# Reshaping a minibinder against a Burkholderiales flavin reductase family protein

The binder covers a surface of loops, short strands and helix edges on a flavin reductase family protein from Burkholderiales. This surface mixes small hydrophobic side chains, exposed backbone and scattered charges. All structures and binding outcomes here are computational predictions, untested by experiment.

Target sequence: MDIDLKTLDSSQQYKLLMSSVLPRPIALVTSLDRNGVINAAPFSLFNIMAASPPTVVIGIDARAPGTPKDTARNIQQTGEFVINLVNEPMADKMNLCASALDADVNELEHSGLTAVASVQVAPPRIAESPISLECSRLTALDIGNERSIIVGTIVHYHIKDQFYDVEKGYVLAEQMGLIARMHGRSWYSRTTDLFEVHRPDTSRYA

Starting binder: SRRPPTLAYLESPNSGGGPNSPEAREKREAARHFLAGVERWAARNRREGRATPETERADRRAMARLRRVIN

Structure prediction before any mutation:
């Protein structure tokens, strides 16, 4: 079957696409408002776009047409944010950050997650995260007052020592337990069921 | 539009002028604001029992760098 997306309303389009484009990596984004109040919110419209220069992208829906979410507003106003990757032990606390909260409530305080200073940017990182990426906004695109697409440059990298092999110089990815956003209202995937696809031997064609 | 200064920028040498130049005062003011934020979340971590040697070390290092800019 095929579907002209113009025949669907926004709710139907969202349901179709968010059940199809899987698995999605998760960014638990920390940012500050102008008063230094910490905002934390998870996003699954997120990926690495380039390694050099180190580049990320995040899609952030507006709260309402013309009214950006706190994360998008903070990044627009301050130009800085931290991407905290999410592993399974963080999952319940991450979901508390997605709750609608009063303006006086720090999302990290409500979640039980721990703020800790970044090295280069003003927003804190989350201490529980296996990897934190300090980012500076490179550019932002507004799409129809309904969504912001933030392009960021990674300016500093944090990894917990137990997840980095200093001798071999690589990340111990299987040990981190990173999770991905799946379909439905509440499904996530573990990243433990790996299989290998061997690269073809092309040396005989050289 | 003005970006919030990174800690590296706050620590950078000023472009001429003495300690009372507009740039020097602006860096100190931004550093005071940043420092207050770090002090707030560090105190909260202790109050809530979430402070660890690692978070304390990172927060202390950031505060020391910011205090050097202010001084």
């Amino acid at each position: 079957m095929d579907i002209d997306l113009k025949t669907l309303d926004s709710s139907q389009q969202y349901k179709l696409l968010m059940s199809s484009v899987l698995p999605r990596p998760i960014a638990l984004v920390t940012s500050l408002d102008r008063n230094g109040v910490i905002n934390a919110a998870p996003f699954s419209l997120f990926n690495i776009m380039a390694a050099s220069p180190p580049t990320v992208v995040i899609g952030i829906d507006a709260r309402a047409p013309g009214t950006p979410k706190d994360t998008a507003r903070n990044i627009q106003q301050t130009g800085e944010f931290v991407i905290n990757l999410v592993n399974e032990p963080m999952a319940d606390k991450m979901n508390l950050c997605a709750s609608a909260l009063d303006a006086d409530v720090n999302e990290l305080e409500h979640s039980g997650l721990t703020a800790v200073a970044s090295v280069q940017v003003a927003p804190p990182r989350i201490a529980e995260s296996p990897i934190s990426l300090e980012c500076s906004r490179l550019t932002a695109l507004d799409i129809g007052n309904e969504r912001s697409i933030i392009v960021g440059t990674i300016v500093h990298y944090h990894i917990k020592d137990q997840f980095y092999d200093v001798e071999k110089g690589y990340v111990l990815a299987e040990q981190m337990g990173l999770i991905a956003r799946m379909h439905g209202r509440s499904w996530y995937s573990r990243t433990t069921d790996l299989f290998e696809v061997h690269r073809p031997d092309t040396s005989r064609y050289a | 539009s003005r970006r919030p200064p990174t800690l590296a920028y706050l620590e950078s040498p000023n472009s001429g002028g003495g300690p009372n130049s507009p740039e020097a005062r602006e860096k100190r003011e931004a550093a005071r604001h940043f420092l207050a934020g770090v002090e707030r979340w560090a105190a909260r971590n202790r109050r809530e029992g979430r402070a660890t040697p690692e978070t304390e070390r990172a927060d202390r290092r950031a505060m020391a760098r910011l205090r050097r800019v202010i001084n």

The binder has 71 residues and three helices. Each variant is built on, and compared with, the best design so far, called the template. Substitutions are always in the binder.

## Phenylalanine 34 to methionine, arginine 65 to serine

With these substitutions, the variant is predicted to roughly match the template as a binder. In helix 2, Phe34 lies against the target's Val121 and Ala122, while methionine keeps only Ala122. Arg65 in helix 3 just grazes target Val119, and serine makes no lasting contact. A new hydrogen bond from binder His33 to the backbone of target Asn35 may offset these small losses. The template stays.

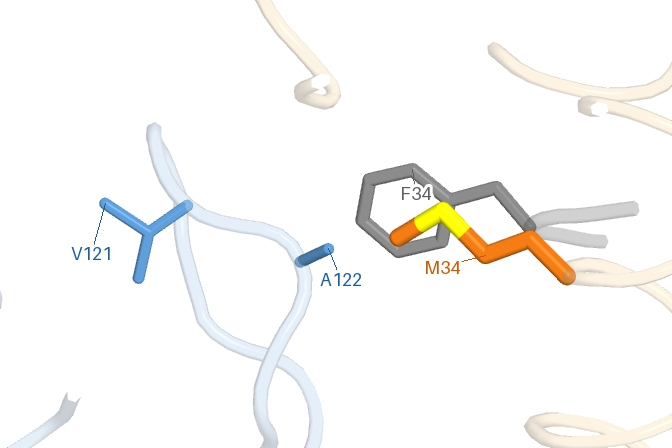
Phenylalanine 34 to methionine, with the old side chain gray, the new one orange and the target's Val121 and Ala122 blue. Each close-up shows one of several predicted models, with close polar atoms joined by dashes; a bond that most other predictions lack is treated as absent in the text.

## Phenylalanine 34 to tyrosine, asparagine 45 to tyrosine

Of the two designs, the template is the better predicted binder by far. Tyr34 trades the target's Val121 for Leu32. Tyr45, in helix 2, keeps asparagine's hydrogen bond to the target's Ala115 backbone and adds packing on Thr114 and Ala115. Meanwhile binder Trp41 loses target Val116, and binder Arg50 loses target Thr114. The added bulk may crowd these neighbors, though neither tyrosine is tested alone.

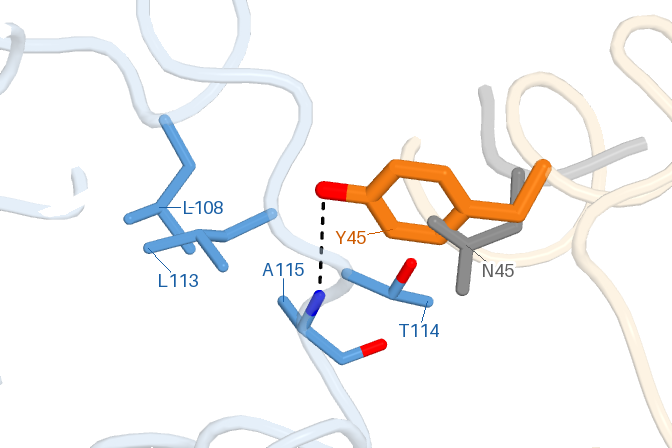
Asparagine 45 to tyrosine beside target Leu108, Leu113, Thr114 and Ala115.

## Arginine 40 to asparagine, tryptophan 41 to valine

Predicted binding falls sharply, and the variant cannot be placed reliably on the target. In the template's helix 2, Arg40 only brushes the target's Asn35 and Gly36, whereas Trp41 spans Ile38, Ala115, Val116, Ala117 and Pro124. Valine is too small to cover that hydrophobic patch, making it the likelier cause.

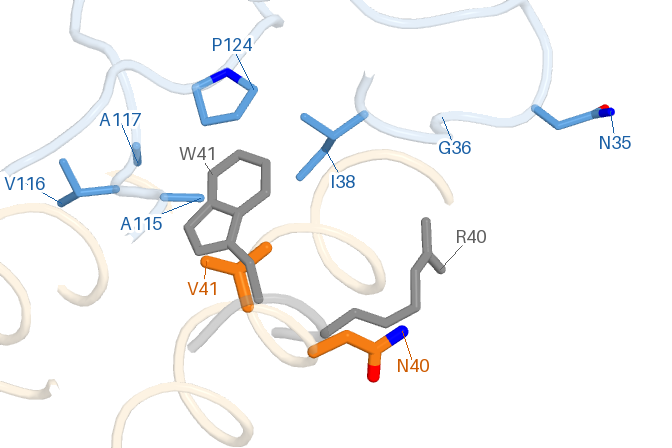
Tryptophan 41 to valine and arginine 40 to asparagine, with target Asn35, Gly36, Ile38, Ala115 to Ala117 and Pro124.

## Leucine 7 to arginine, asparagine 71 to glutamine

This variant is predicted to outperform the template. Leu7, in helix 1, shares a backbone hydrogen bond with target Gln120. Arg7 instead bonds through its backbone to the target's Glu80, hydrogen-bonds to the backbones of Val119 and Val121, and packs against Gln120 and Val121. Binder Pro5 and Thr6 also settle against target Thr78 and Glu80. Residue 71 has no stable contact in either form, so the gain probably arises around position 7. Both substitutions enter the template.

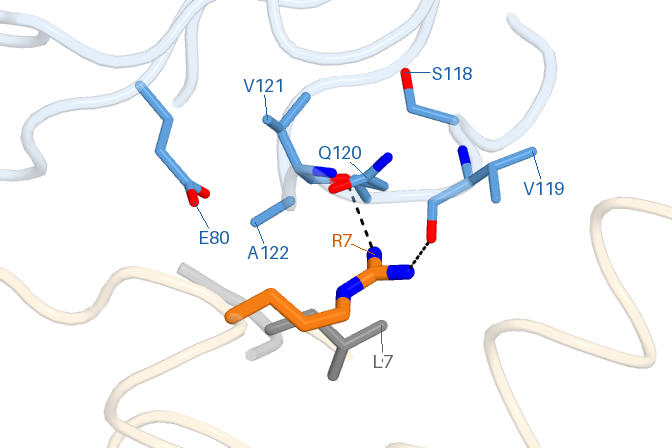
Leucine 7 to arginine near target Glu80 and Ser118 to Ala122, with the old binder laid onto the new pose.

## Proline 5 to glutamate, arginine 50 to threonine

The template is by far the stronger predicted binder, and the variant docks differently. Pro5, in the N-terminal loop, rests on target Thr78, while glutamate only skims target Gly36. Arg50, in the loop after helix 2, packs on the target's Gly112 and Thr114 and hydrogen-bonds to Thr114 and the Leu113 backbone. Threonine keeps none of this. Two separate footholds disappear together, so their shares in the loss are unknown.

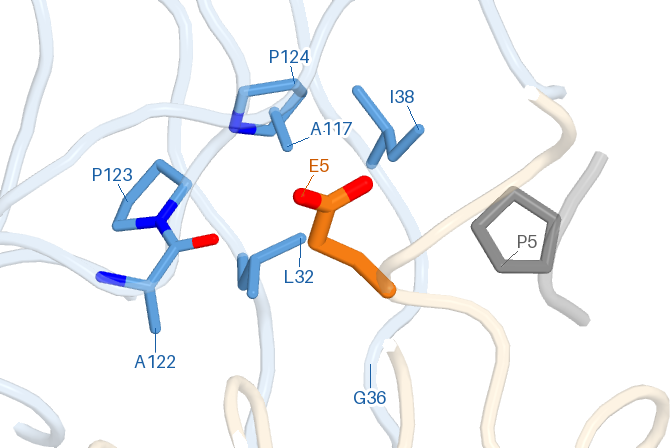
Proline 5 to glutamate near target Leu32, Gly36, Ile38 and Pro124, with the old binder laid onto the new pose.

## Arginine 40 to phenylalanine, arginine 50 to methionine

Modelled binding drops steeply. The template's Arg40 donates a hydrogen bond to the backbone of target Gly36, which phenylalanine cannot do. Met50 still touches target Thr114 but loses both of arginine's hydrogen bonds. Greasy side chains appear to be poor replacements where the target offers polar backbone.

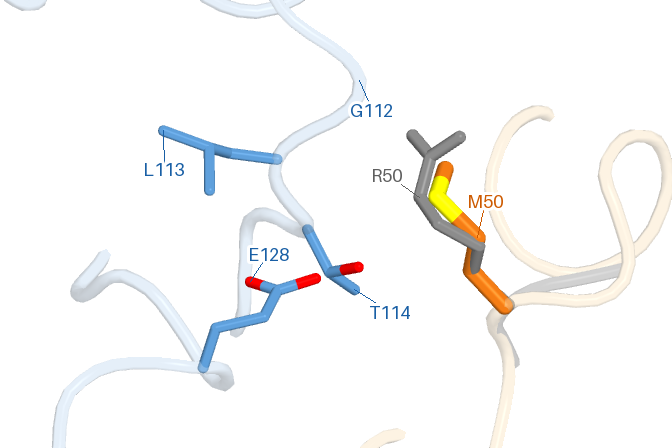
Arginine 50 to methionine beside target Gly112, Leu113, Thr114 and Glu128.

## Glutamate 54 to asparagine, arginine 65 to glutamine

With this pair, the template is expected to remain the better binder. Position 54, in helix 3, has no persistent contact before or after. Arg65 hydrogen-bonds to the backbone of target Val119 in this template, and the shorter glutamine hardly reaches it. That bond may matter now, whereas Arg65 had only a glancing contact when serine was tried.

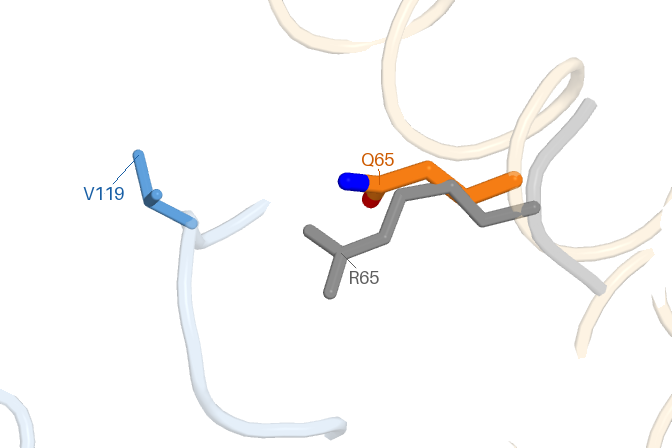
Arginine 65 to glutamine beside target Val119.

## Asparagine 45 to aspartate

Between template and variant, the prediction strongly favors the template. The hydrogen bond to the target's Ala115 backbone disappears, and the binder shifts to a pose in which Asp45 forms a salt bridge with target Arg34. Aspartate has nearly asparagine's shape, but it is charged and lacks the amide donor, which plausibly makes it a poor partner for a backbone carbonyl.

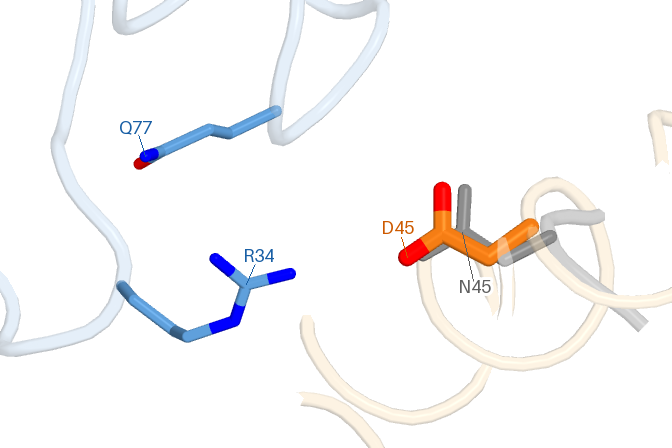
Asparagine 45 to aspartate near target Arg34 and Gln77, with the old binder laid onto the new pose.

## Proline 4 to valine, arginine 40 to tyrosine

Predicted binding goes down. Val4 keeps proline's contact with target Thr78, but binder Pro5 slips off that residue and binder Arg7 loses its bond to target Glu80. Proline's rigidity may help hold this loop in place. Tyr40 exchanges the bond to target Gly36 for packing and a hydrogen bond with target Glu109, without rescuing the pair.

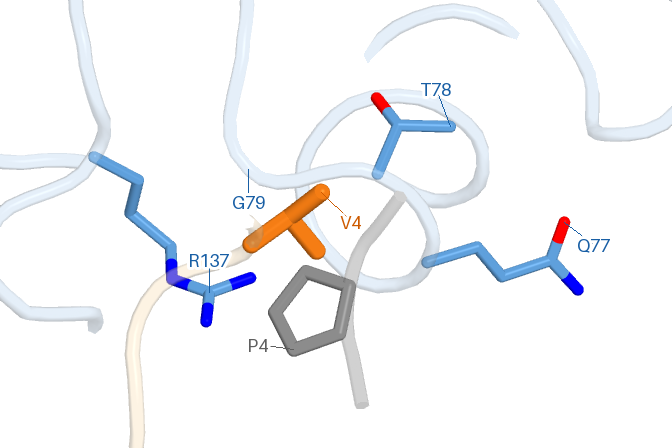
Proline 4 to valine beside target Gln77, Thr78, Gly79 and Arg137.

## Histidine 33 to aspartate, arginine 50 to serine

The template is predicted to bind far better than this variant. His33, in helix 2, leans on target Asn35, and aspartate lets go. Ser50 keeps packing and a hydrogen bond with target Thr114 but misses Gly112 and Leu113. All three variants lacking Arg50 fare badly, suggesting that its reach matters, although each carries a second substitution.

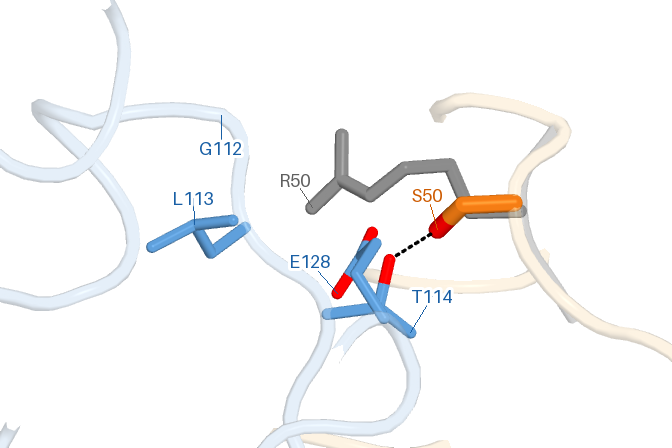
Arginine 50 to serine beside target Gly112, Leu113, Thr114 and Glu128.

## Arginine 44 to tyrosine, arginine 65 to histidine

Of the two, the template is the better modelled binder. Arg44, in helix 2, forms a salt bridge with target Glu109. Tyrosine stays against that residue and bonds to its backbone, but gives up the charge pairing. His65 loses the hydrogen bond to target Val119. Either loss could explain the decline.

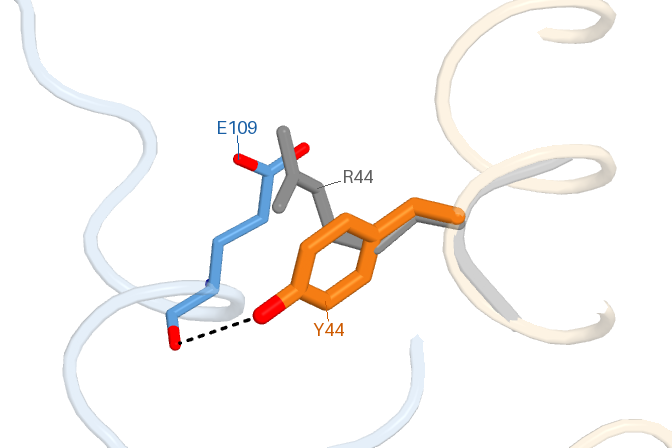
Arginine 44 to tyrosine beside target Glu109.

## Alanine 30 to valine

Predicted binding goes up. Ala30, in helix 2, has no regular contact, and valine only lightly touches target Arg34. However, binder Phe34, one turn along, now packs against that arginine too. The extra bulk may help these side chains fit together, so the benefit could be indirect. Val30 joins the template.

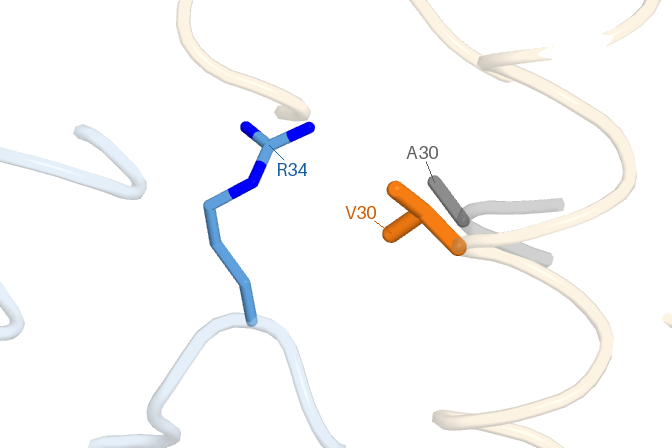
Alanine 30 to valine beside target Arg34.

## Glutamate 26 to arginine, aspartate 59 to tryptophan

With these substitutions, the template is predicted to be far superior, and the variant finds no dependable pose. Glu26, in helix 2, pairs with target Arg34, so arginine would bring like charges together. Asp59, in helix 3, hydrogen-bonds to the backbone of target Ala117, a role that bulky tryptophan is unlikely to fill. Either change could be disruptive.

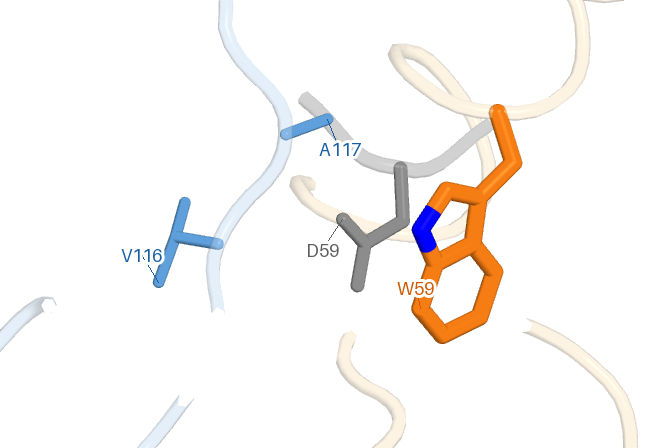
Aspartate 59 to tryptophan beside target Val116 and Ala117.

## Asparagine 45 to aspartate, with Val30 present

The template is the much better predicted binder. As before, the bond to the target's Ala115 backbone is lost and the pose changes, this time leaving Asp45 at the fringe of target Gln77. The same lone substitution in two backgrounds is good evidence that this site disfavors a carboxylate.

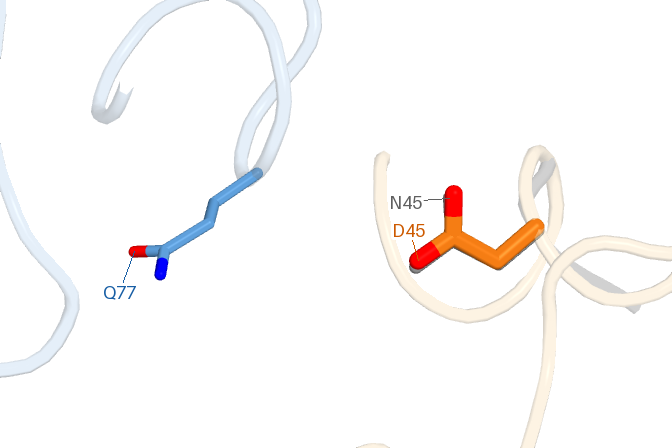
Asparagine 45 to aspartate near target Gln77, with the old binder laid onto the new pose.

## Threonine 6 to asparagine, asparagine 45 to methionine

Computed binding falls heavily, with no trustworthy pose. The template's Thr6 nestles against the target's Gly79 and Glu80, and methionine cannot reproduce Asn45's hydrogen bond. Since Tyr45 kept that bond in a variant that also fared badly, position 45 may need compact size as well as a donor. The part played by Asn6 is unresolved.

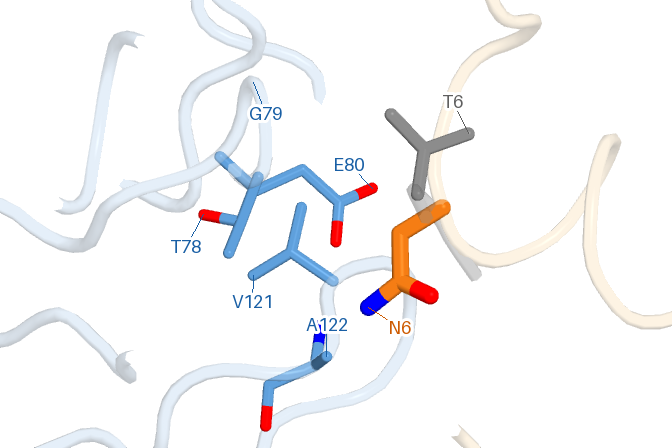
Threonine 6 to asparagine near target Thr78, Gly79 and Glu80, with the variant laid onto the earlier design's pose.

## Phenylalanine 34 to leucine, glutamate 54 to lysine

This pair is expected to leave the template ahead. Phe34 now covers the target's Leu32, Arg34, Gly36 and Ala122, while leucine retains only Ala122. Methionine did likewise without an apparent penalty, but phenylalanine then had less contact to lose. Position 54 also switches its salt bridge from target Arg125 to target Asp161, so the cause remains uncertain.

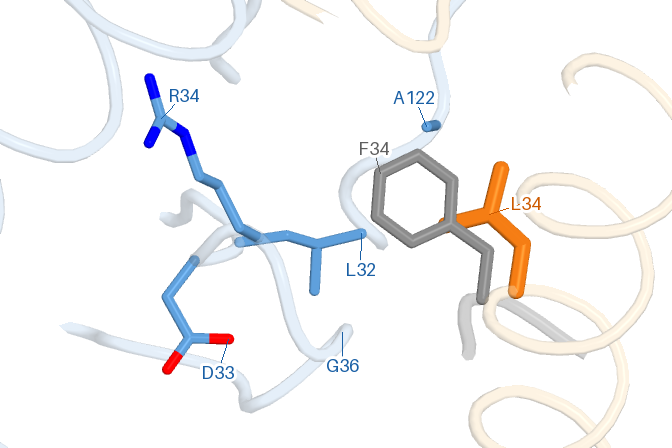
Phenylalanine 34 to leucine beside target Leu32, Asp33, Arg34, Gly36 and Ala122.

## Histidine 33 to tyrosine, tryptophan 41 to phenylalanine

The prediction favors the template by a wide margin. Tyr33 largely loses histidine's contact with target Asn35, and binder Phe34 comes off target Arg34. Phe41 touches all of tryptophan's partners and target Val116 besides. The smaller ring may fill the patch less well, but the contacts do not explain so large a drop.

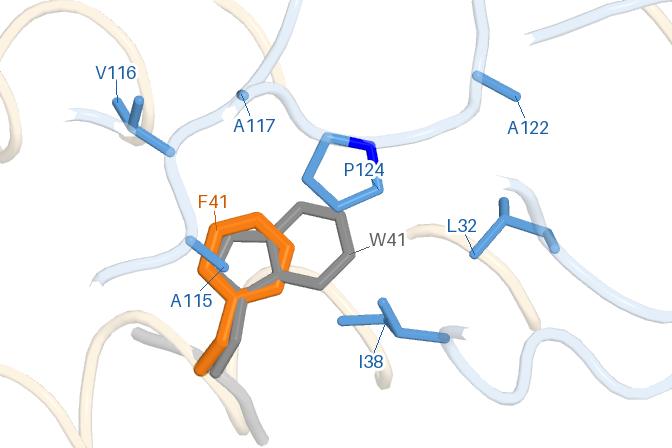
Tryptophan 41 to phenylalanine among target Leu32, Ile38, Ala115 to Ala117, Ala122 and Pro124.

## Arginine 7 to leucine, glycine 37 to alanine

Predicted binding rises. Leu7 gives up arginine's hydrogen bonds to the backbones of the target's Ser118, Val119 and Val121, yet keeps the backbone bond to Glu80 and the packing on Gln120 and Val121. Those shared contacts, missing from the starting design, may matter more than arginine itself. In helix 2, Ala37 sits against target Gly36, which glycine only grazed, and alanine also generally stabilizes helices. Neither substitution is tested alone, and both are kept.

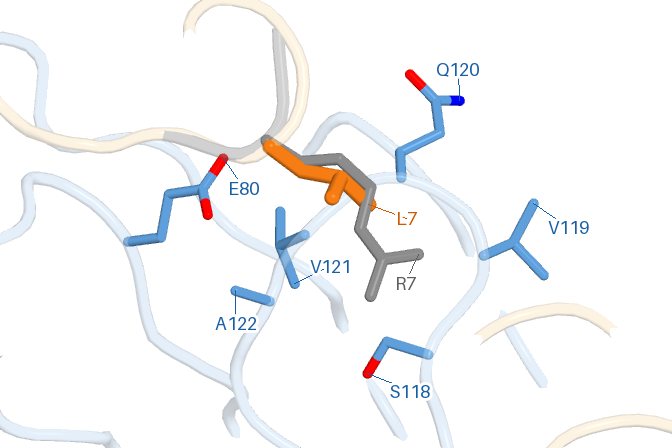
Arginine 7 to leucine beside target Glu80 and Ser118 to Ala122.

## The resulting design

This last variant is the best overall, with a confidently modelled interface and far better predicted binding than the start. Position 7 is back to leucine, so the net substitutions are alanine 30 to valine, glycine 37 to alanine and asparagine 71 to glutamine.

Final binder: SRRPPTLAYLESPNSGGGPNSPEAREKREVARHFLAAVERWAARNRREGRATPETERADRRAMARLRRVIQ

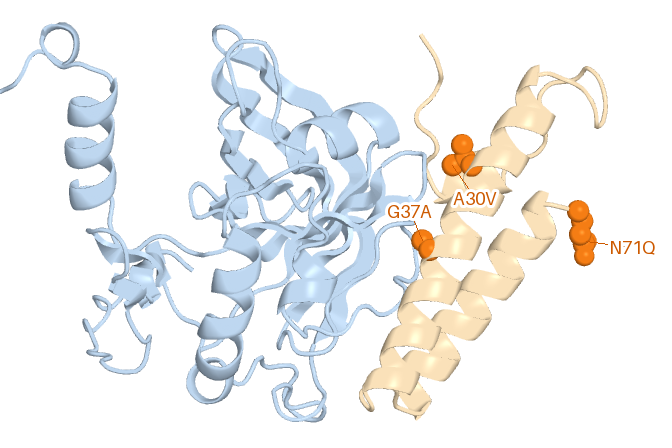
The whole final complex, with the target pale blue, the binder pale orange and side chains that differ from the start as orange spheres.

## What this target wants from a binder

The predictions favor a large aromatic at binder position 41, with tryptophan covering the target's Ile38, Ala115 to Ala117 and Pro124. Next to it, binder Phe34 spreads over the target's Leu32, Arg34, Gly36 and Ala122. Small hydrophobic residues at binder positions 30 and 37 appear to complete this face, with the clearest evidence for Val30.

Around this core, they favor polar side chains that meet exposed target backbone: binder Asn45 to Ala115, Arg50 to Gly112 and Leu113, Asp59 to Ala117, Arg40 to Gly36 and Arg65 to Val119. Binder Glu26 complements target Arg34, binder His33 rests on target Asn35, and binder Arg44 lies against target Glu109. The binder's Pro4, Pro5 and Thr6 follow target Thr78 and Glu80, and position 7 accepts leucine or arginine against target Gln120 and Val121.

The firmest thing to avoid is aspartate at binder position 45. Paired substitutions also argue, less directly, against bulky residues at 45 or 59, shrinking Trp41, replacing Arg50 or His33, and placing a positive charge at 26.